The target was UPF0102 protein A2570_01240 from the Parcubacteria group, or possibly one domain of it. Its site comprised a β-strand near the C-terminus and the helices and loops around that strand. All structures and binding effects described here came from computation alone, not from measurement.

Target sequence: MISETGKIGEGLAVDYLKSEGFKILEKNFRTKFGELDIVCKKGKLLVFVEVKAAVSGPLTHDCKSVGNEVFQPEQHFTKQKITRLKRAAEIFLIKNKLPSDTEQRLDLAALDLDEEKKLLNLRYYENVTG

Starting design, a 65-residue minibinder: QDRERVRLRFIVNNARGRRVATLIFTVTRADAREVGRLRASGAPPDEILRLASADGLAAIRRLLQ

Modelled complex:
């Protein structure tokens, strides 16, 4: 189940990807190995996008922990997570009859929202496994 | 009008010119104007990014390594 913040973040990531010329192929593709949040393509490049959204709301009015960790994709991608995402990507290729050597990339869309769920920032990282 | 929110977009490229990240920040129109002034004056990119987001510079440097 995706949280309300996660659903809003995913929608914002989709809007961003469309504005960048990607075609959305699938959302929330579930496999026994894991889930692919967004599958999209641009030309022959297939891109799997992980979405991480959080609300920047201070219980103490200080927000410094959220702001100070804006650009640390390594903390959100363990080797185990990447392995599971790659396995799910392989299943996507098979089910969609795409060649195993299809050019593909794993990206991260990290978003901070305000308490009204409006976008504060979007940090889009390309090729997080490379 | 200076308190109106606008979005600033930054493209981060590696040394070979390949895009590695895109950063979008919601800032005030006043901050966006100051970023524009710094760019026009030839301010180094990392000084400009510090104004837009204090955390953005550290993350960008890690991506470029």
């Amino acid at each position: 189940m995706i949280s309300e913040t996660g659903k809003i973040g995913e929608g914002l990531a989709v809007d961003y990807l469309k504005s960048e010329g990607f075609k959305i192929l699938e959302k929330n593709f579930r496999t026994k190995f894991g889930e692919l949040d967004i599958v999209c393509k641009k030309g022959k490049l297939l891109v799997f996008v992980e979405v991480k959204a959080a609300v920047s709301g201070p219980l103490t009015h200080d927000c410094k922990s959220v702001g100070n960790e804006v650009f640390q994709p390594e903390q959100h991608f363990t080797k185990q997570k990447i392995t599971r995402l790659k396995r799910a990507a392989e299943i996507f290729l098979i089910k969609n009859k795409l060649p195993s050597d299809t050019e593909q990339r794993l990206d991260l869309a990290a978003l901070d929202l305000d308490e009204e769920k409006k976008l504060l920032n979007l940090r889009y990282y390309e090729n997080v496994t490379g | 009008q200076d308190r109106e929110r606008v979005r600033l977009r930054f493209i981060v490229n590696n040394a070979r010119g390949r895009r590695v990240a895109t950063l979008i920040f919601t800032v005030t129109r006043a901050d966006a104007r100051e970023v524009g002034r710094l760019r026009a004056s030839g301010a180094p990119p990392d000084e400009i990014l510090r104004l837009a987001s204090a955390d953005g510079l550290a993350a960008i440097r890690r991506l470029l390594q």

The binder's second strand paired with the target's strand, with backbone hydrogen bonds from binder Val20, Thr22, Ile24 and Thr26 to target Glu126, Tyr124, Leu122 and Leu120, respectively. Binder Arg9 and Arg19 formed salt bridges with target Glu20. Each variant was made from, and compared with, the best design so far, called the incumbent.

Scoring the replacements Arg9 to His, Arg18 to Glu and Phe25 to Leu suggested poorer binding. Arg9 had paired with target Glu20, Arg18 had grazed target Arg105, and Phe25 had rested against target Asn121. The variant could not be placed reliably. Histidine, shorter and mostly neutral, probably could not maintain the salt bridge, although its effect was not isolated.

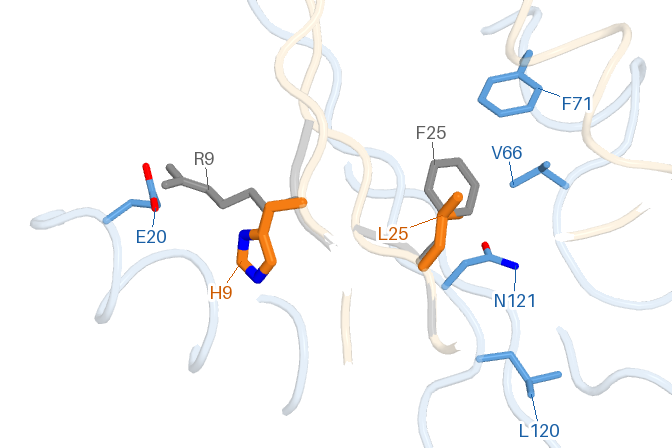
Phe25 to Leu and Arg9 to His are shown with target Glu20 and Asn121, with old side chains gray, new ones orange and target residues blue. Dashes in these pictures mark polar contacts in a single prediction; a bond that most other predictions lack is treated as absent in the text.

The binder was changed by Val20 to Lys, Ala21 to Phe and Ile24 to Asp, and severe impairment was predicted. All three lay in the pairing strand, where Ala21 had contacted target Tyr125 and Ile24 target Tyr16. No dependable complex emerged. Aspartate is a poor strand former and an unlikely substitute for isoleucine against an aromatic ring, while phenylalanine may have crowded Tyr125.

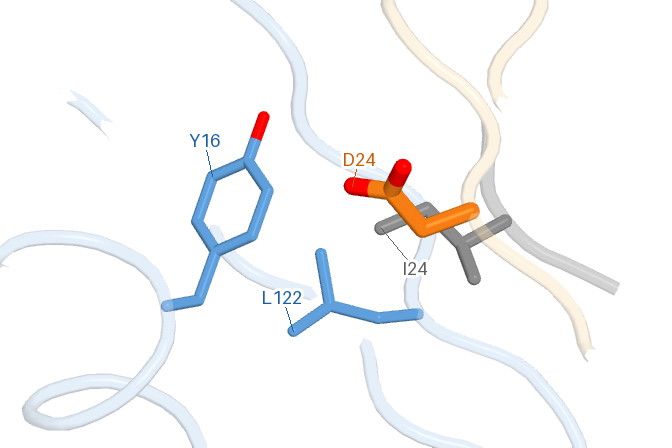
Ile24 to Asp is shown with target Tyr16 and Leu122.

For Arg7 to Val, Thr22 to Trp and Phe25 to Met, the computed call was greatly weakened binding. Thr22 had both touched and hydrogen-bonded to target Tyr16, while Arg7 and Phe25 had met target Leu119 and Asn121. The new arrangement was uncertain. Tryptophan lacks the hydroxyl and may have been too bulky beside Tyr16.

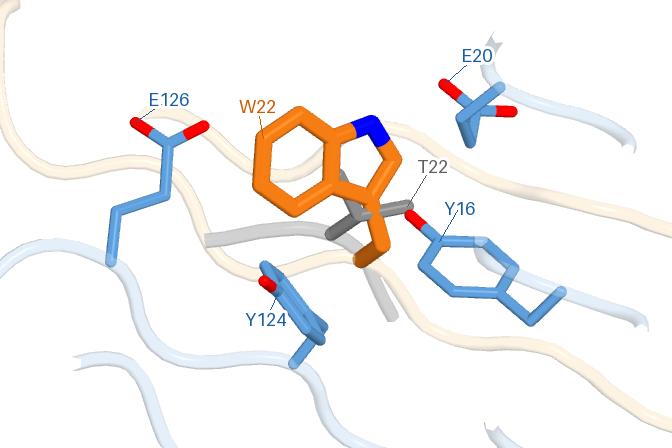
Thr22 to Trp is shown with target Tyr16, Glu20 and Tyr124.

The variant with Arg19 to Leu, Thr22 to Asp and Leu23 to Phe was expected to bind far more weakly than the incumbent. It gave no trustworthy pose. Removing Arg19 and adding aspartate made the binder more negative near target Glu20 and Glu126, a plausible source of repulsion. Phenylalanine may also have disturbed the fit that Leu23 had against target Phe71 and Arg123.

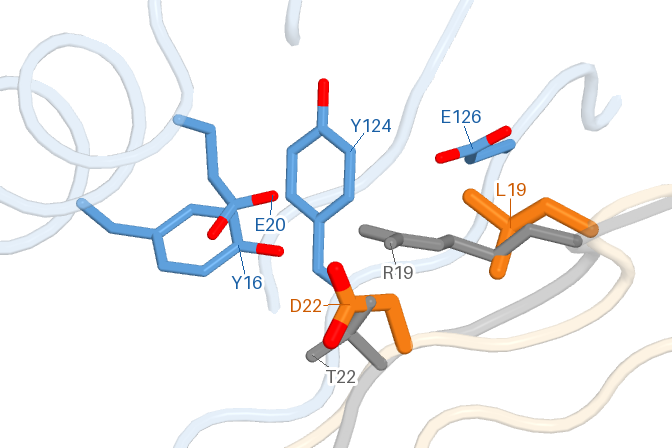
Thr22 to Asp and Arg19 to Leu are superimposed on the earlier pose, with target Tyr16, Glu20 and Glu126.

Per the model, Arg7 to Ser, Gly56 to Trp and Ala59 to Leu probably left recognition intact. The binder shifted, and serine lost the contact of Arg7 with target Leu119, suggesting that it was dispensable. Positions 56, in a loop, and 59, in the second helix, made no consistent target contact before or after. The replacements were not kept.

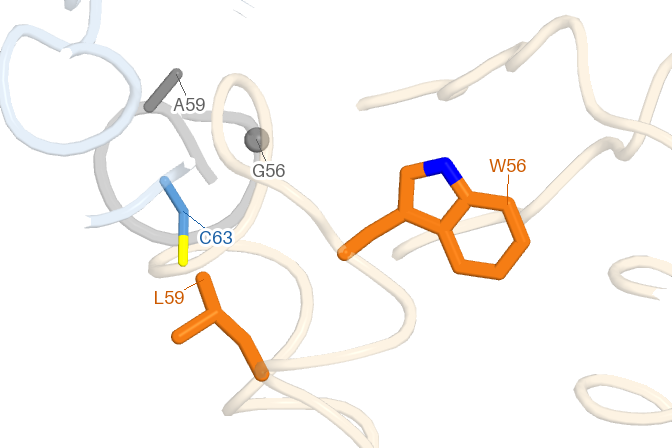
Ala59 to Leu and Gly56 to Trp are shown with target Cys63, the old binder overlaid on the new pose.

Scoring Leu38 to Asn suggested essentially unchanged binding. Neither residue, in the binder's first helix, engaged the target steadily. A shift brought binder Ile60 against target Tyr125 without evident benefit, and the starting design remained the incumbent.

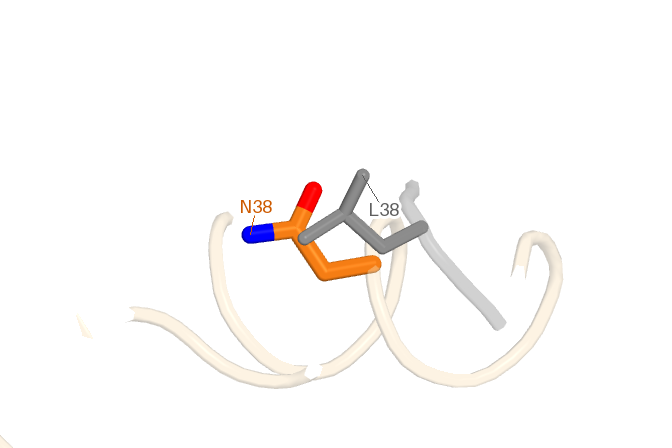
Leu38 to Asn is shown, with no target residue near enough to draw.

Replacing Ala21 with Ile led to a predicted impairment. This strand position still contacted target Tyr125, but the binder moved. Arg19 lost its contacts with target Glu20 and Glu126, and Thr26 its hydrogen bond to the backbone of target Leu119. A new salt bridge from binder Arg7 to Glu20 and packing of binder Val20 against Glu126 apparently did not compensate. The larger, branched side chain probably could not fit without displacing its neighbours.

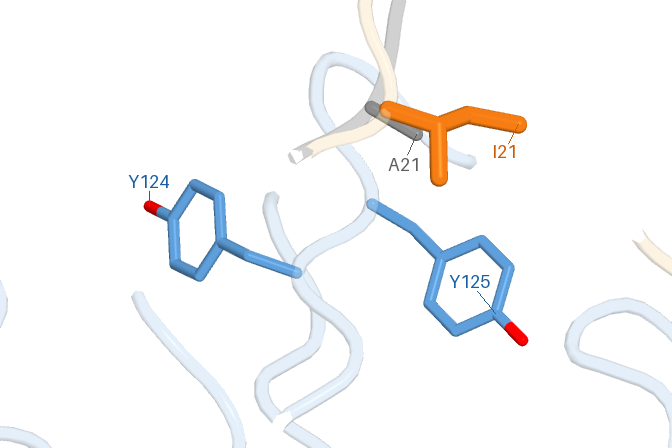
Ala21 to Ile is shown with target Tyr124 and Tyr125.

For Leu23 to Ile, modelled binding was weakened relative to the incumbent. Leucine had nestled against target Phe71 and Arg123, whereas isoleucine, in a shifted pose, only brushed target Leu122 and Arg123. Because the two are isomers, shape was the likely cause: leucine branches farther from the backbone, which may have let it reach the ring.

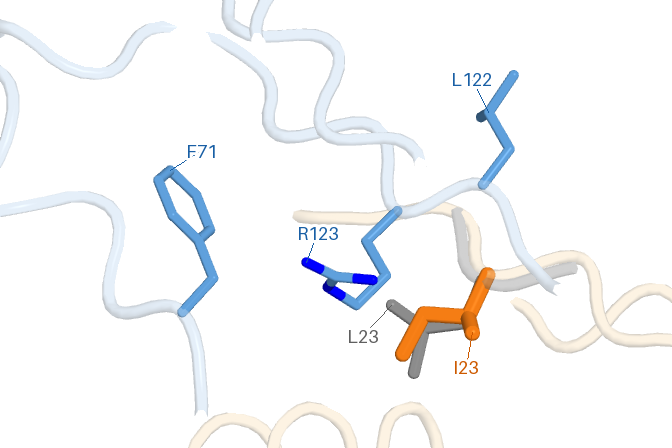
Leu23 to Ile is shown with target Phe71, Leu122 and Arg123.

With Arg19 to Asn, Asp55 to Gln and Gly56 to Phe, binding was expected to be weaker than the incumbent's. The variant's position on the target was unresolved. Of the original residues only Arg19 had made steady contact, so losing its charge near target Glu20 was the simplest explanation.

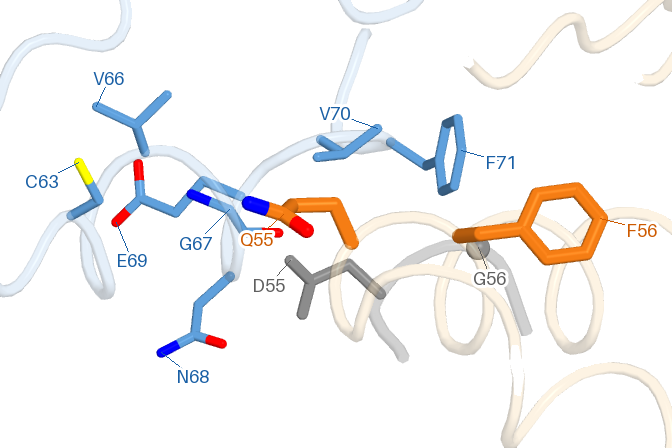
Asp55 to Gln and Gly56 to Phe are superimposed on the earlier pose, with target Cys63, Val66, Val70 and Phe71.

According to the model, Phe25 to Pro, Arg39 to Leu and Asp55 to Ser probably left recognition about the same. Proline only skimmed target Leu120 and Asn121, but Ser55 gained hydrogen bonds to target Asp112 and Arg123. As the binder moved, its Arg7 replaced Thr26 in bonding to the backbone of target Leu119, and its Ile24 settled against target Leu122. Gains and losses may have cancelled, and the variant was set aside.

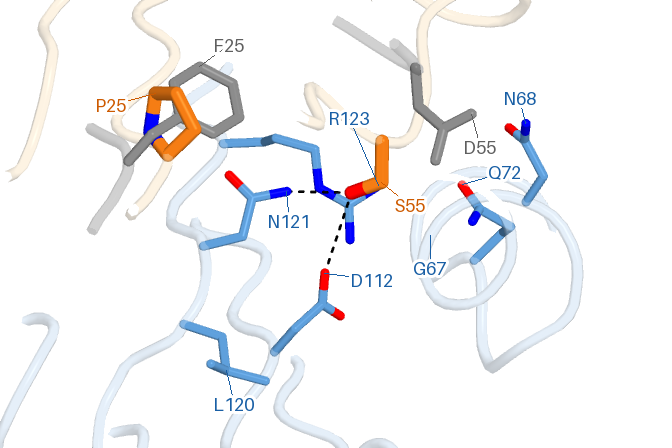
Asp55 to Ser and Phe25 to Pro are shown with target Asp112, Asn121 and Arg123.

Scoring Arg19 to Ile alone suggested poorer binding. The loop arginine had bridged to target Glu20 and lain against target Glu126, and without it no reliable complex was obtained. This single replacement supported the inference that the acidic patch favored a long, positively charged side chain.

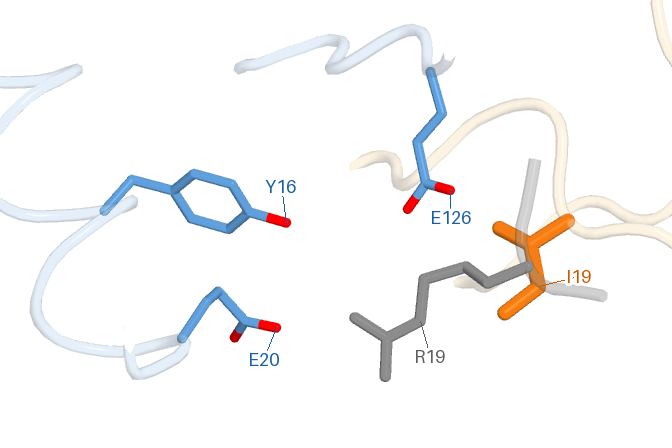
Arg19 to Ile is shown with target Tyr16, Glu20 and Glu126.

The binder was altered by Arg19 to Val, Thr22 to Ser and Arg62 to Leu, and the predicted consequence was impairment. Its placement was again uncertain. Valine could not form the salt bridge, and serine kept a hydroxyl but lacked the methyl group that may have helped Thr22 fit target Tyr16. Arg62 had made no lasting target contact.

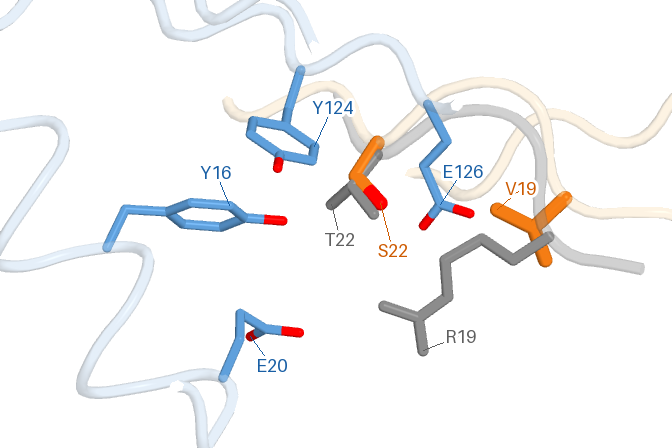
Thr22 to Ser and Arg19 to Val are shown with target Tyr16, Glu20 and Glu126.

For Pro45 to Arg, Ala59 to Glu and Arg62 to Val, the computed verdict was much weaker binding. None of the original residues, in a loop and the second helix, had steadily touched the target, and the variant had no well-defined pose. The contacts did not explain this result.

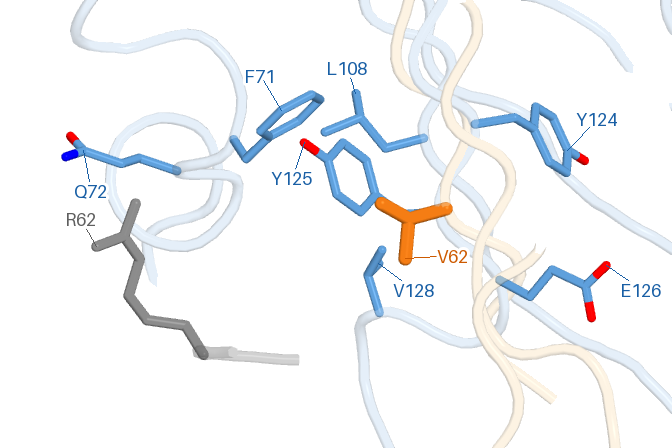
Arg62 to Val is superimposed on the earlier pose, with target Phe71, Tyr125 and Glu126.

The Ala43 to Val variant was expected to bind more strongly than the incumbent. Neither residue at this loop position held a target contact, so the gain had no direct explanation, although the pose shifted. This variant became the incumbent.

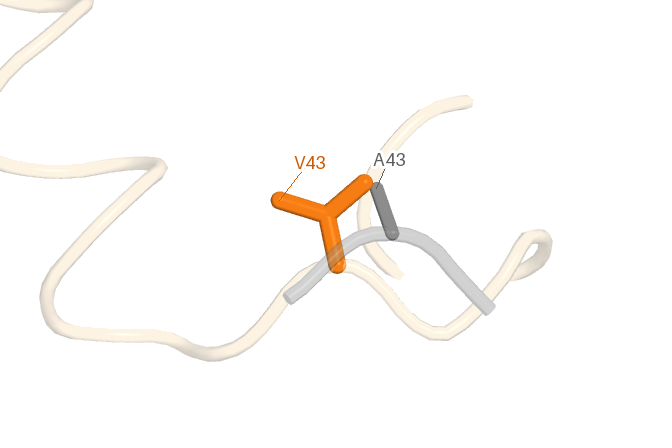
Ala43 to Val is shown with the old binder overlaid on the new pose and no target residue close enough to draw.

Per the model, Thr26 to Val, Arg39 to Leu and Asp55 to Ser probably enhanced recognition. In a shifted pose, Val26 kept the backbone bond and packing with target Leu120, and exchanged threonine's hydrogen bond to target Leu119 for nonpolar contact. Valine has threonine's shape with a methyl in place of the hydroxyl, which plausibly suited two leucines. Leu39 and Ser55 made no steady contact, but their contributions could not be excluded. All three were carried forward.

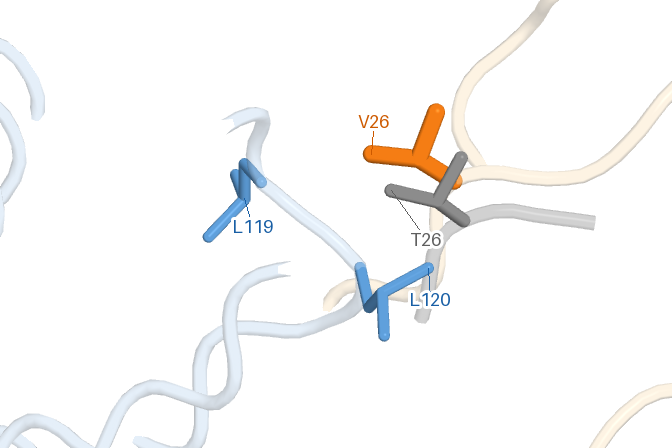
Thr26 to Val is shown with target Leu119 and Leu120.

Scoring Phe25 to Tyr, Leu39 to Ile and Ala58 to Asp suggested little change in binding. Although the binder moved, tyrosine lay against target Asn121 as phenylalanine had, with no evident gain from its hydroxyl. The two helical positions remained without a consistent target partner, and the incumbent was retained.

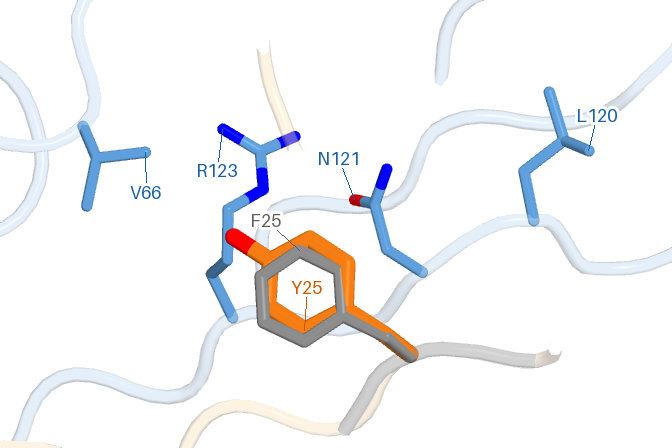
Phe25 to Tyr is shown with target Val66, Asn121 and Arg123.

The binder received Val20 to Pro, Arg50 to Phe and Ala54 to Pro, and a large predicted impairment followed. No credible pose was found. Val20 had shared a backbone hydrogen bond with target Glu126, and Arg50 had lightly touched target Phe71. Proline lacks an amide hydrogen and constrains the backbone, so placing it in both the second and third strands may have disrupted pairing or folding.

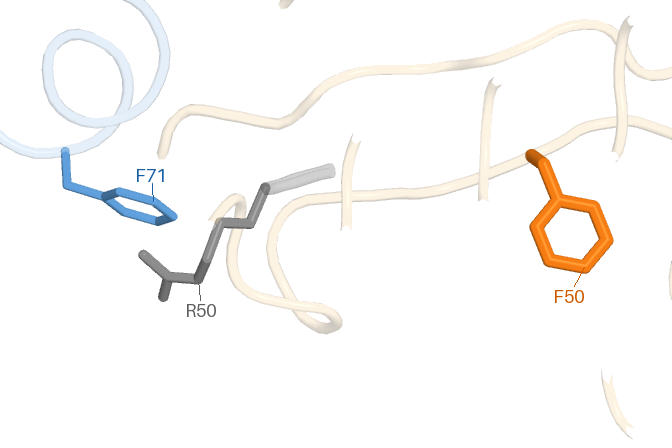
Arg50 to Phe is superimposed on the earlier pose, with target Phe71.

For Gly42 to Ala, Ile48 to Thr and Ala58 to Val, computed binding was greatly improved. Glycine had made no steady contact, whereas Ala42, in the first helix, sat against target Cys63, Val66 and Phe71. The binder repositioned, bringing its Val12 onto target Phe71 and its Leu38 onto target His61, to which its Glu34 also hydrogen-bonded. Val26 gave up its packing against target Leu120. Alanine may have steadied the helix while fitting a methyl group into a hydrophobic patch, though Thr48 and Val58, without steady contacts themselves, could have contributed indirectly. All three were kept.

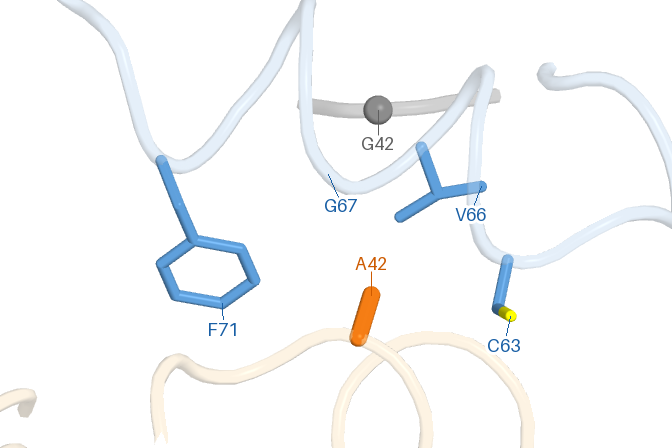
Gly42 to Ala is shown with target Cys63, Val66 and Phe71, the old binder overlaid on the new pose.

The best design thus combined Thr26 to Val, Arg39 to Leu, Gly42 to Ala, Ala43 to Val, Ile48 to Thr, Asp55 to Ser and Ala58 to Val. It had a confidently modelled interface and was predicted to bind far better than the starting design.

Final sequence: QDRERVRLRFIVNNARGRRVATLIFVVTRADAREVGRLLASAVPPDETLRLASASGLVAIRRLLQ

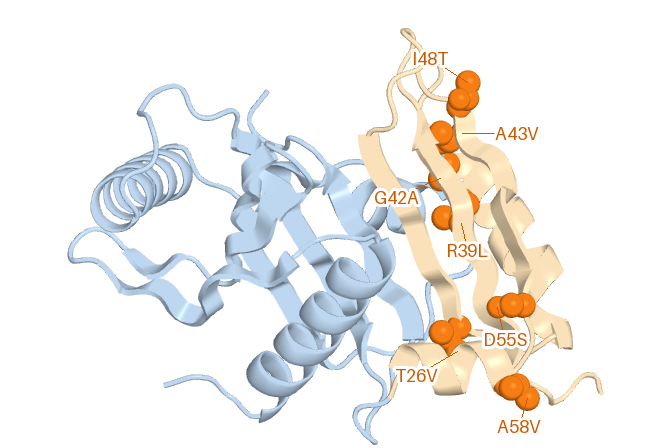
The final complex is shown with the target pale blue, the binder pale orange and side chains differing from the start as orange spheres.

Overall, the predictions favored a binder strand paired through positions 20, 22, 24 and 26, with a small Ala21 against target Tyr125, Leu23 reaching target Val70, Phe71 and Arg123, hydrophobic Ile24 on target Tyr16, and Val26 beside target Leu119. They favored arginines at 9 and 19, which ultimately bridged to target Glu20 and Glu126, respectively. The preferred design also covered target Phe71 with nonpolar Val12, Leu39, Ala42, Val43 and Pro44, and met target His61 with Glu34 and Leu38. Position 25 appeared more tolerant. The predictions disfavored isoleucine at 19, 21 or 23 and, on evidence from combined replacements only, exchanging Thr22, adding aspartate to the pairing strand, or placing proline at 20 or 54.